Client: Which surface does this antibody Fv cover on its target, succinate dehydrogenase assembly factor 2 from Succinimonas?

The target, possibly a single domain, is: MITAGRLDSLRWQSRRGMKEIDLMLEPFVNRHIPELPDETVALYEKLLMCSDLELVRYLLRNVVPGDPELREIVELVISCHRKDFPDSAQGLE

The starting binder is: VH: EVQLVESGGGLVQPGGSLRLSCAASGFTFGDYFMHWVRQAPGKGLEWVAYILSRRSSTDYADSVKGRFTISADTSKNTAYLQMNSLRAEDTAVYYCARYPVIIIPGGPDYFDYWGQGTLVTVSS VL: DIQMTQSPSSLSASVGDRVTITCRASQDINNELAWYQQKPGKAPKLLIYSASSLESGVPSRFSGSGSGTDFTLTISSLQPEDFATYYCQQDQNLPFTFGQGTKVEIK

Backbone model:
């Protein structure tokens, strides 16, 4: 279970100041991270260490990360976004 | 019409400083990562740094980290590269180029526009 | 860092020839590869993006192929304006890296 302090830190890091990215990361950190195991939270922390350019490529352009750990968490963030906002995800095809 | 115009190059001694400018027009500045890419005389291309002006998001090549600082002034649609502690190996033509944040079908992609370049020469 | 290796470093060809340039990545970059043309004293010009997609305004004699680690730029019938240096570039990871270039010269 994530601590309140760790969660607050992740919420701060999840606000990138890029509307398109924030619409994916903010719901993920608020809705899903509190329920995820510590191993998965560590993958999300690793994702947040990526540059904003890398995040745009992985989350908005569907570039597959070379790092398997990043692939896992990117897939989860995208999957959760599609489940949370199904009408928006259908428009991306 | 998209335009990128670099300026600020010149001759400088090792250890010196220069500030390069990249003036942009013809597109929404905040919708693009602005990059610097350099080319040493007779050599290939080397990525240097990027900025996304909306939140001052930046990253740098290891060869320049700690010596160069990229910044932007959105009111002037201009990116800057502050180069400190210059070395002979920094001698190059410096290009700015744009890289889109979001790809729209049929729209801009990759480094589709580059400026003309500005020459920086670092020699005694 | 991902290293990009082009082959050949230079070649001589005649107008009308079919020219093939290869680019190899040191690790899998999927289709995250671009090709640029550069003439002396000029900035690079984007030709191909995403390995095989032709940039707007670029002649159809240019084509790109490949995925993973091995990529090819083909000029089906070389024209006088195609004598230049060509670079591949990966954008899978930062730092973005370029091949060392292939100079295409008149025979």
């Amino acid at each position: 279970m994530i601590t309140a302090g760790r969660l607050d830190s992740l919420r701060w890091q999840s606000r990138r100041g890029m509307k398109e990215i924030d619409l994916m990361l903010e719901p993920f950190v608020n809705r899903h991270i509190p329920e995820l195991p510590d191993e998965t939270v560590a993958l999300y922390e690793k994702l947040l260490m990526c540059s904003d350019l890398e995040l745009v490529r992985y989350l908005l352009r569907n570039v597959v990360p070379g790092d398997p750990e990043l692939r896992e968490i990117v897939e989860l963030v995208i999957s959760c976004h599609r489940k949370d906002f199904p009408d928006s995800a259908q428009g991306l095809e | 019409e998209v335009q990128l115009v670099e300026s600020g190059g010149g001759l400088v001694q090792p250890g010196g400083s220069l500030r390069l400018s990249c003036a942009a027009s013809g597109f929404t500045f905040g919708d693009y990562f602005m990059h610097w890419v350099r080319q040493a005389p007779g050599k290939g291309l080397e990525w240097v740094a990027y900025i996304l002006s909306r939140r001052s998001s930046t990253d740098y090549a290891d060869s320049v980290k700690g010596r160069f600082t990229i910044s932007a002034d959105t009111s002037k649609n201009t990116a800057y590269l502050q180069m400190n502690s210059l070395r002979a190996e920094d001698t190059a033509v410096y290009y700015c180029a744009r890289y889109p944040v979001i790809i729209i079908p049929g729209g801009p992609d990759y480094f589709d526009y580059w400026g003309q370049g500005t020459l920086v020469t670092v020699s005694s | 860092d991902i290293q990009m290796t082009q082959s050949p470093s230079s070649l001589s060809a005649s107008v009308g020839d079919r020219v093939t340039i290869t680019c190899r990545a040191s690790q899998d970059i999927n289709n995250e590869l671009a090709w640029y043309q550069q003439k002396p004293g000029k900035a690079p010009k984007l030709l191909i993006y995403s390995a095989s997609s032709l940039e707007s305004g670029v002649p159809s004699r240019f084509s790109g192929s490949g995925s993973g680690t091995d990529f090819t730029l083909t000029i089906s019938s070389l024209q006088p304006e195609d004598f230049a240096t060509y670079y591949c570039q990966q954008d899978q990871n930062l730092p973005f890296t370029f091949g060392q270039g292939t100079k295409v010269e008149i025979k």

Consultant: It covers a helical patch around D52, L53 and R57, plus neighboring loops and E20. Every structure and binding effect here is computed, not measured. Numbering is sequential along each chain. HC and LC mark the binder's heavy and light chains; unmarked residues are the target's.

Client: Imagine HC Y to W at position 99 with LC E to I at position 32. The tyrosine hydrogen-bonds to R57 and lies against R61; the glutamate salt-bridges R57 and touches V63. How does affinity compare?

Consultant: Predicted affinity is lower, with no reliable pose. Both edits remove polar partners of R57, which may be why.

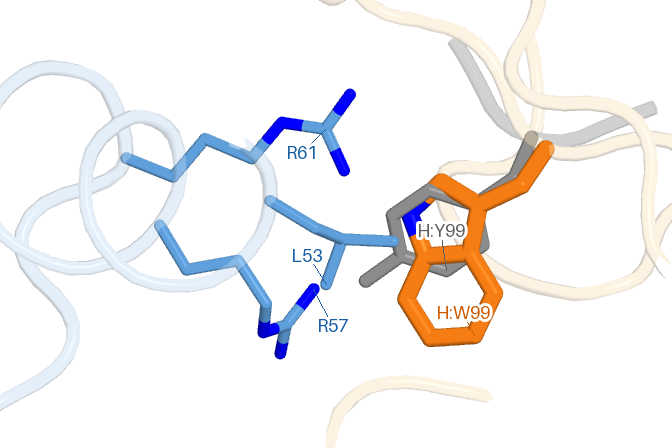
HC Y to W at position 99 near L53, R57 and R61, with old side chain gray, new orange and target blue. The close-ups each come from a single predicted structure, whose polar contacts are dashed; the text follows the consensus of the predictions, so the two can differ.

Client: Take HC Y to Q at position 50, HC Y to R at position 99 and LC D to N at position 91. HC Y50 contacts L53 and D52's backbone; the others bond to R57. How does binding shift?

Consultant: Downward, in the prediction, and placement is uncertain. Adding positive charge while removing an acid plausibly suits R57 poorly.

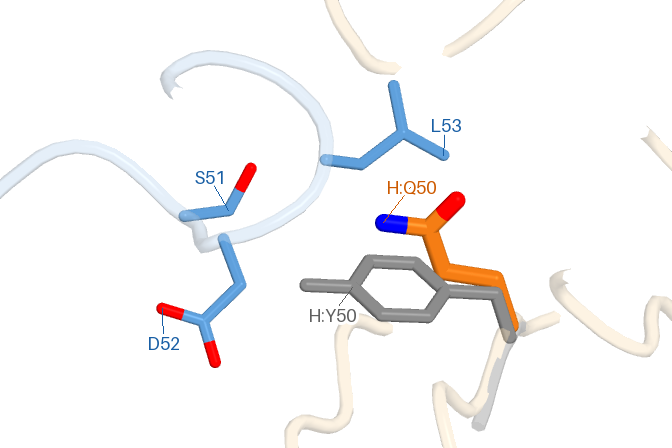
HC Y to Q at position 50, overlaid on the earlier design's pose, near S51, D52 and L53.

Client: HC R55 salt-bridges D52 and contacts R15 through G17; HC D109 grazes R61. What is expected from HC R to K at position 55 with HC D to S at position 109?

Consultant: Binding is predicted to be impaired. Without a dependable pose, neither edit can be singled out.

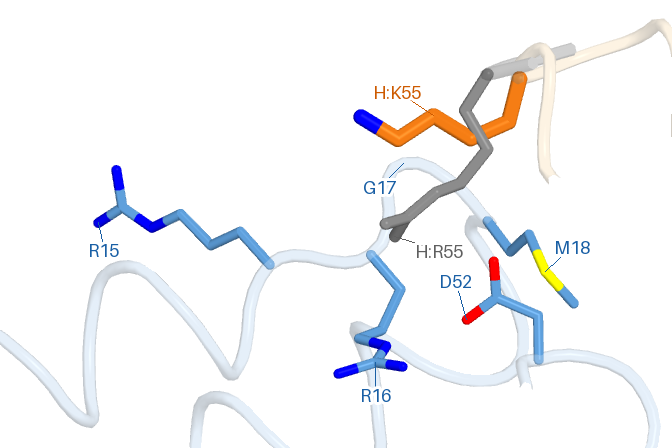
HC R to K at position 55 near R15, R16, G17, M18 and D52.

Client: Rate HC F to Y at position 33, HC Y to R at position 99 and LC D to I at position 91. The phenylalanine rests on D52, L53 and V56; the others hold R57.

Consultant: They are predicted to hurt, leaving the pose unresolved. Again, R57's surroundings may become too positive.

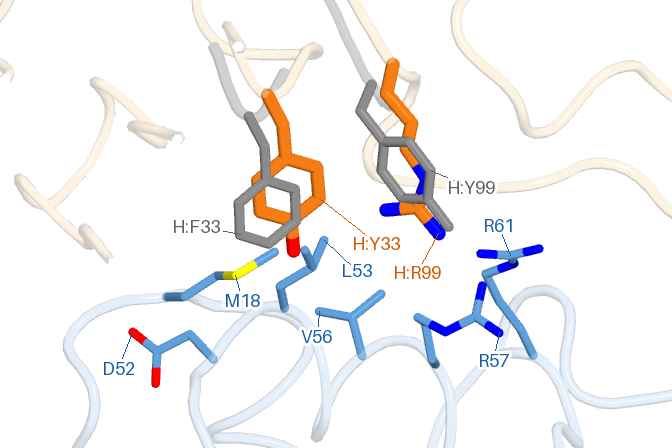
HC F to Y at position 33 and Y to R at position 99 near L53, V56 and R57.

Client: Do HC F to L at position 33, Y to D at position 50 and D to N at position 59 loosen the hold? Both rings contact L53; the aspartate skims S51.

Consultant: Yes, the modelled hold is reduced, with no clear pose. Losing aromatic cover over L53 could explain it.

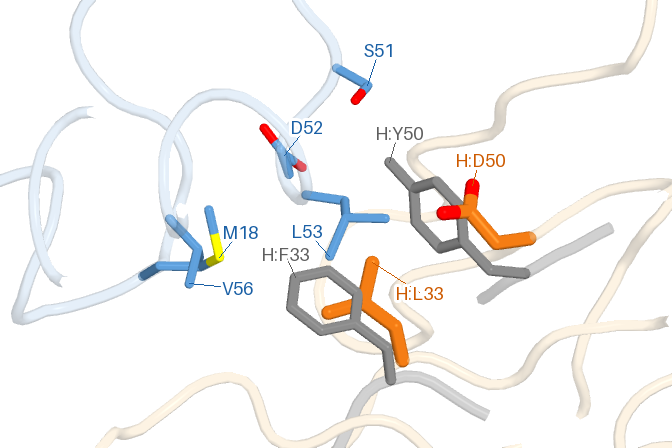
HC F to L at position 33 and Y to D at position 50 near D52, L53 and V56.

Client: Is HC Y to F at position 99 with LC F to G at position 96 bad news? The originals contact R57 and R61, and L53, respectively.

Consultant: Yes, computationally, and no pose is trustworthy. The missing hydroxyl or the missing ring could be responsible.

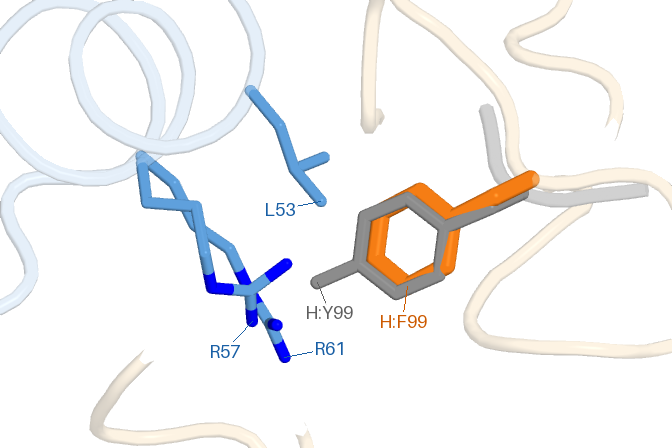
HC Y to F at position 99 near L53, R57 and R61.

Client: Suppose we make HC I to L at positions 102 and 103, plus LC E to Q at position 55. HC I102 touches E20 and L60, HC I103 touches R61, and LC E55 has no steady partner.

Consultant: Predicted affinity is comparable. The leucines keep the same partners, as befits similar side chains, and LC Q55 stays unengaged. The starting design remains the incumbent.

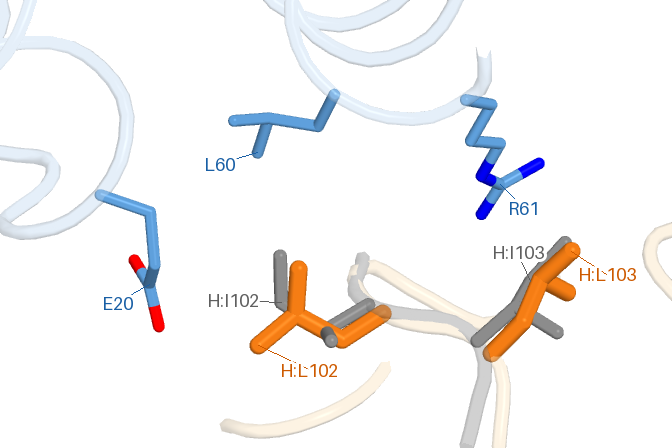
HC I to L at positions 102 and 103 near E20, L60 and R61.

Client: LC N93 only brushes Y58. Does LC N to R at position 93 shift binding?

Consultant: Predicted binding shifts upward, and this variant becomes the incumbent. The arginine salt-bridges E54 and lies against L70, so length and charge probably both contribute. LC Q92 gains hydrogen bonds to Y58, although HC F33 loses some packing.

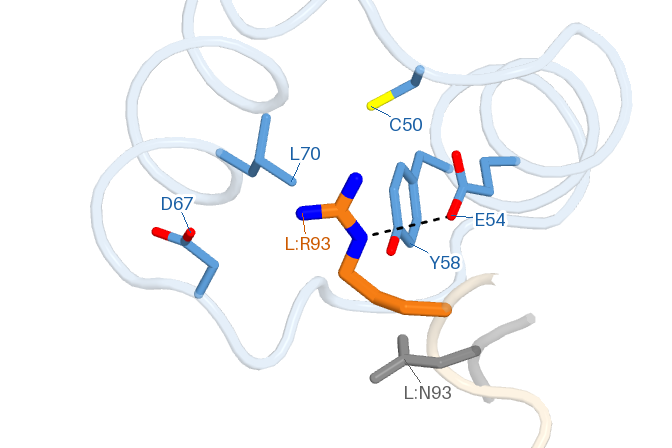
LC N to R at position 93 near E54, Y58 and L70.

Client: What should I expect from LC E to Y at position 32, where the glutamate pairs with R57 and touches V63?

Consultant: Expected binding is weaker than the incumbent's. Tyrosine keeps V63 and hydrogen-bonds to V64's backbone, but this apparently cannot replace the salt bridge.

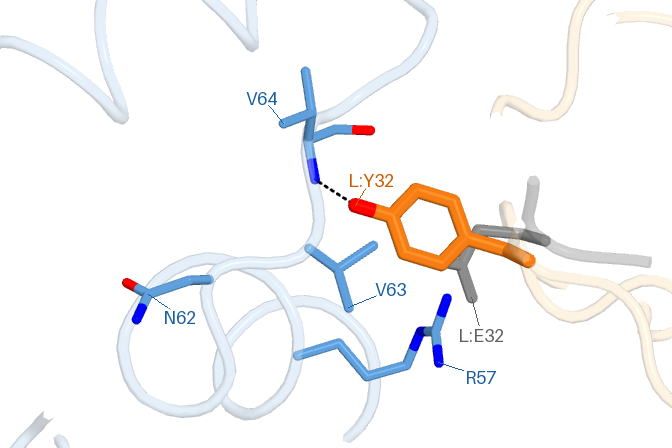
LC E to Y at position 32 near R57, V63 and V64.

Client: Rate LC R to S at position 93, where arginine engages E54 and L70.

Consultant: It hurts predicted binding. Serine hardly reaches E54, and presumably lacks the charge and length this site favors.

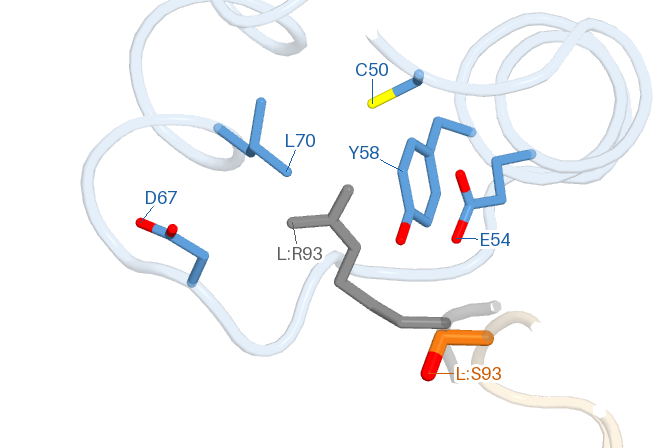
LC R to S at position 93 near E54, Y58 and L70.

Client: Do HC L to G at position 52, LC D to S at position 28 and LC L to F at position 94 reduce the hold? The originals respectively contact M18, graze G66, and pack against E54 with a backbone hydrogen bond.

Consultant: Yes, the predicted hold is far weaker, with no convincing pose. Lost packing or crowding near E54 is possible, but the edits cannot be separated.

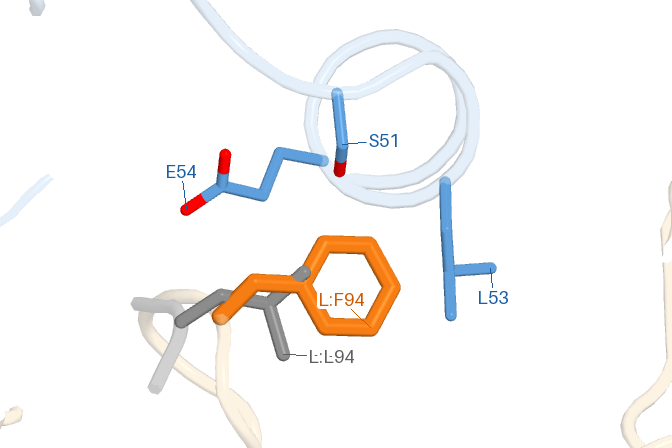
LC L to F at position 94 near S51, L53 and E54.

Client: Is HC I to S at position 103 with LC R to I at position 93 bad news? HC I103 now lacks steady contacts; the arginine holds E54 and L70.

Consultant: Yes, by prediction. HC S103 skims R61, while LC I93 only grazes E54 and Y58. The lost salt bridge is the likelier cause, given serine's result at that LC position.

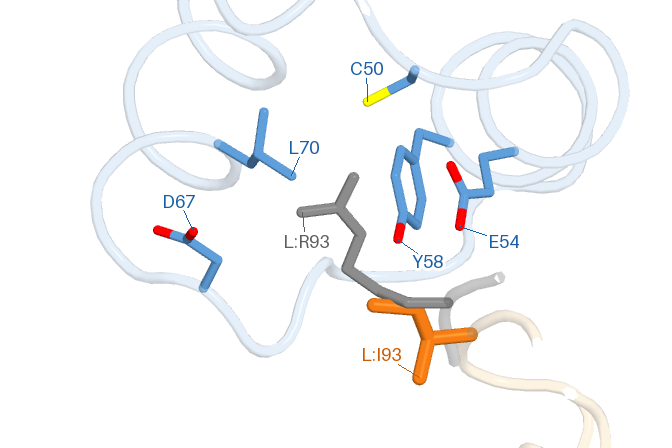
LC R to I at position 93 near E54, Y58 and L70.

Client: Imagine just HC I to L at positions 102 and 103. In the incumbent, the first brushes R61 and the second has no steady partner.

Consultant: Computed affinity is higher, and both edits carry forward. HC L102 packs against L60, a plausible hydrophobic gain, and HC L103 grazes R61. The earlier neutral variant lacked LC R93 and included LC Q55, so context may matter.

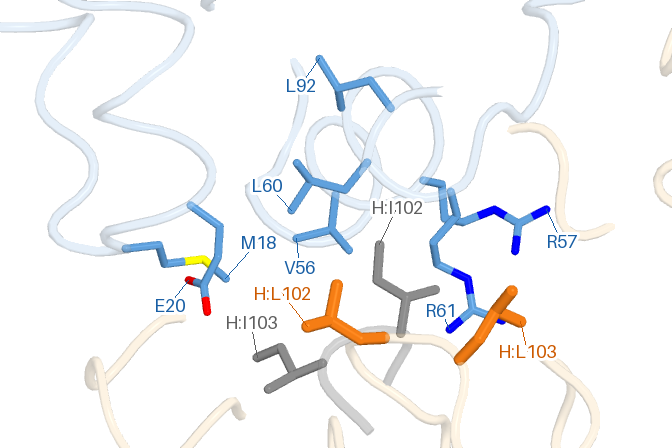
HC I to L at positions 102 and 103 near E20, V56, L60 and R61.

Client: How does binding shift with HC R to P at position 54 and LC F to Y at position 96? The arginine salt-bridges E20; the phenylalanine rests on L53.

Consultant: Predicted binding stays about level, so the incumbent stands. Proline makes no lasting contact, and tyrosine merely skims L53 and R57. The contacts don't explain why these losses are tolerated.

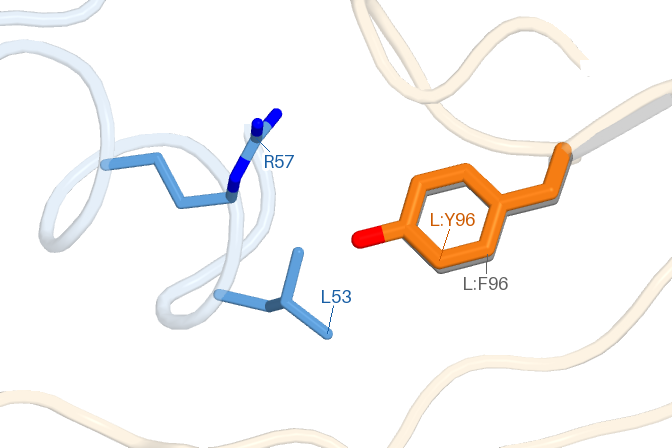
LC F to Y at position 96 near L53 and R57.

Client: What is expected from HC R to K at position 55, P to F at position 100 and V to A at position 101? The arginine contacts G17 and M18, the proline grazes R61, and the valine touches V56 and bonds to R61 through its backbone.

Consultant: Predicted binding improves greatly, making this the incumbent. HC K55 salt-bridges E20 and touches M18. HC F100 packs against V56, R57 and R61, while HC A101 only brushes R61. HC L102 trades L60 for V56, and the backbones of HC I104 and HC G106 bond to R61. A ring suits valine and arginine stems, and the loop probably settles differently, but no edit earns sole credit.

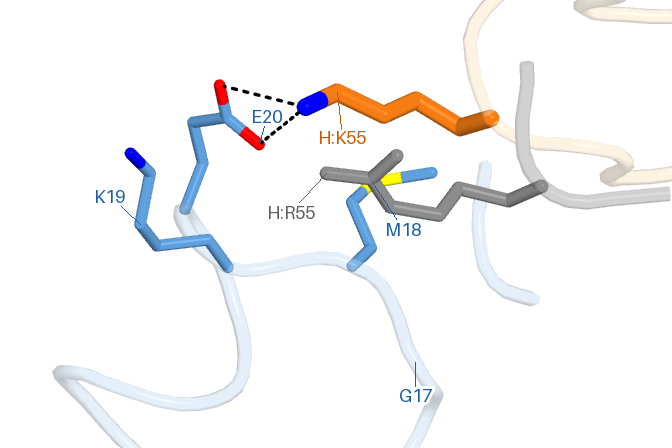
HC R to K at position 55 near G17, M18, K19 and E20.

Client: Rate LC R to Y at position 93, where arginine still holds E54 and L70.

Consultant: It hurts badly in the prediction, leaving no credible pose. Bulk apparently cannot substitute for positive charge here.

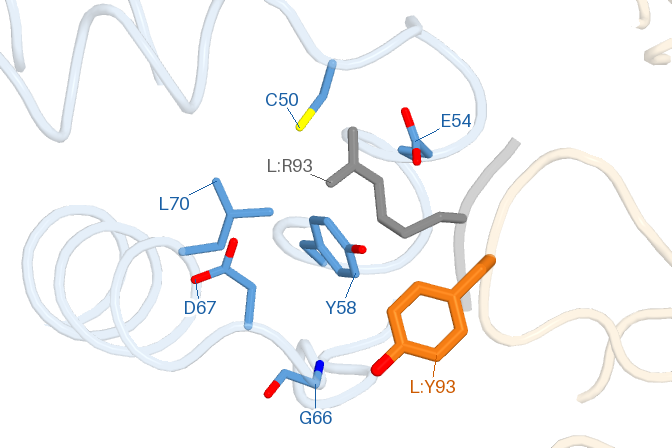
LC R to Y at position 93 near E54, Y58 and L70.

Client: Do HC S to G at position 57 and D to I at position 59 weaken the hold? The serine hydrogen-bonds to D52; the aspartate brushes S51.

Consultant: Yes, the modelled hold drops sharply and placement is uncertain. Losing the D52 bond may matter, though the isoleucine could contribute.

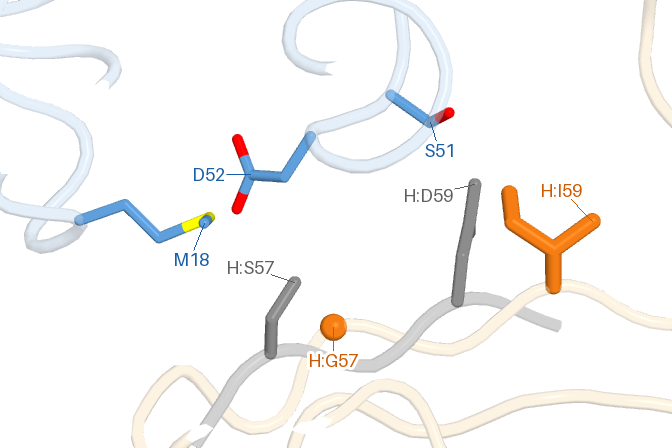
HC S to G at position 57 and D to I at position 59 near M18, S51 and D52.

Client: Which design is best overall?

Consultant: The one carrying LC R93 with HC K55, F100, A101, L102 and L103. It is predicted to bind far better than the start, with a confidently modelled interface.

Its sequence is: VH: EVQLVESGGGLVQPGGSLRLSCAASGFTFGDYFMHWVRQAPGKGLEWVAYILSRKSSTDYADSVKGRFTISADTSKNTAYLQMNSLRAEDTAVYYCARYFALLIPGGPDYFDYWGQGTLVTVSS VL: DIQMTQSPSSLSASVGDRVTITCRASQDINNELAWYQQKPGKAPKLLIYSASSLESGVPSRFSGSGSGTDFTLTISSLQPEDFATYYCQQDQRLPFTFGQGTKVEIK

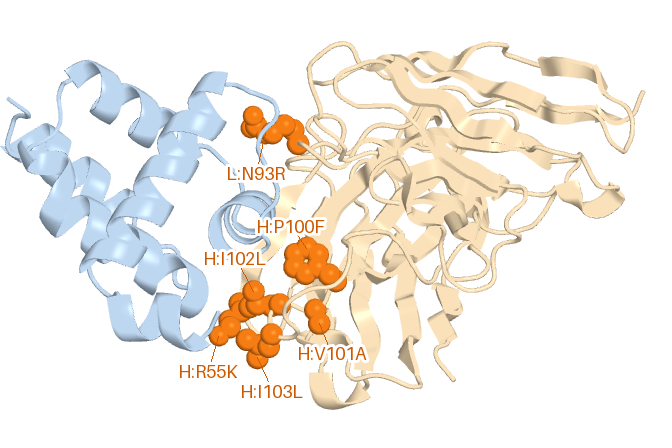
The final complex, target pale blue and binder pale orange, with side chains changed from the start as orange spheres.

Client: What does this target want from a binder?

Consultant: The predictions favor a long, positive side chain at LC 93 for E54, and acids around R57: LC E32, LC D91 and HC D109, which also pairs with R61. Single edits support LC R93 and LC E32; the remaining advice rests on combined edits and modelled contacts.

They favor aromatics over L53, V56 and the arginine stems, at HC 33, 50, 99 and 100, with backbone bonds from the HC loop to R61. Leucines suit HC 102 and 103, lysine at HC 55 meets E20, and serine's hydroxyl at HC 57 meets D52. Avoid uncharged residues at LC 93, removing acids or adding positive charge beside R57, and stripping the rings that cover L53.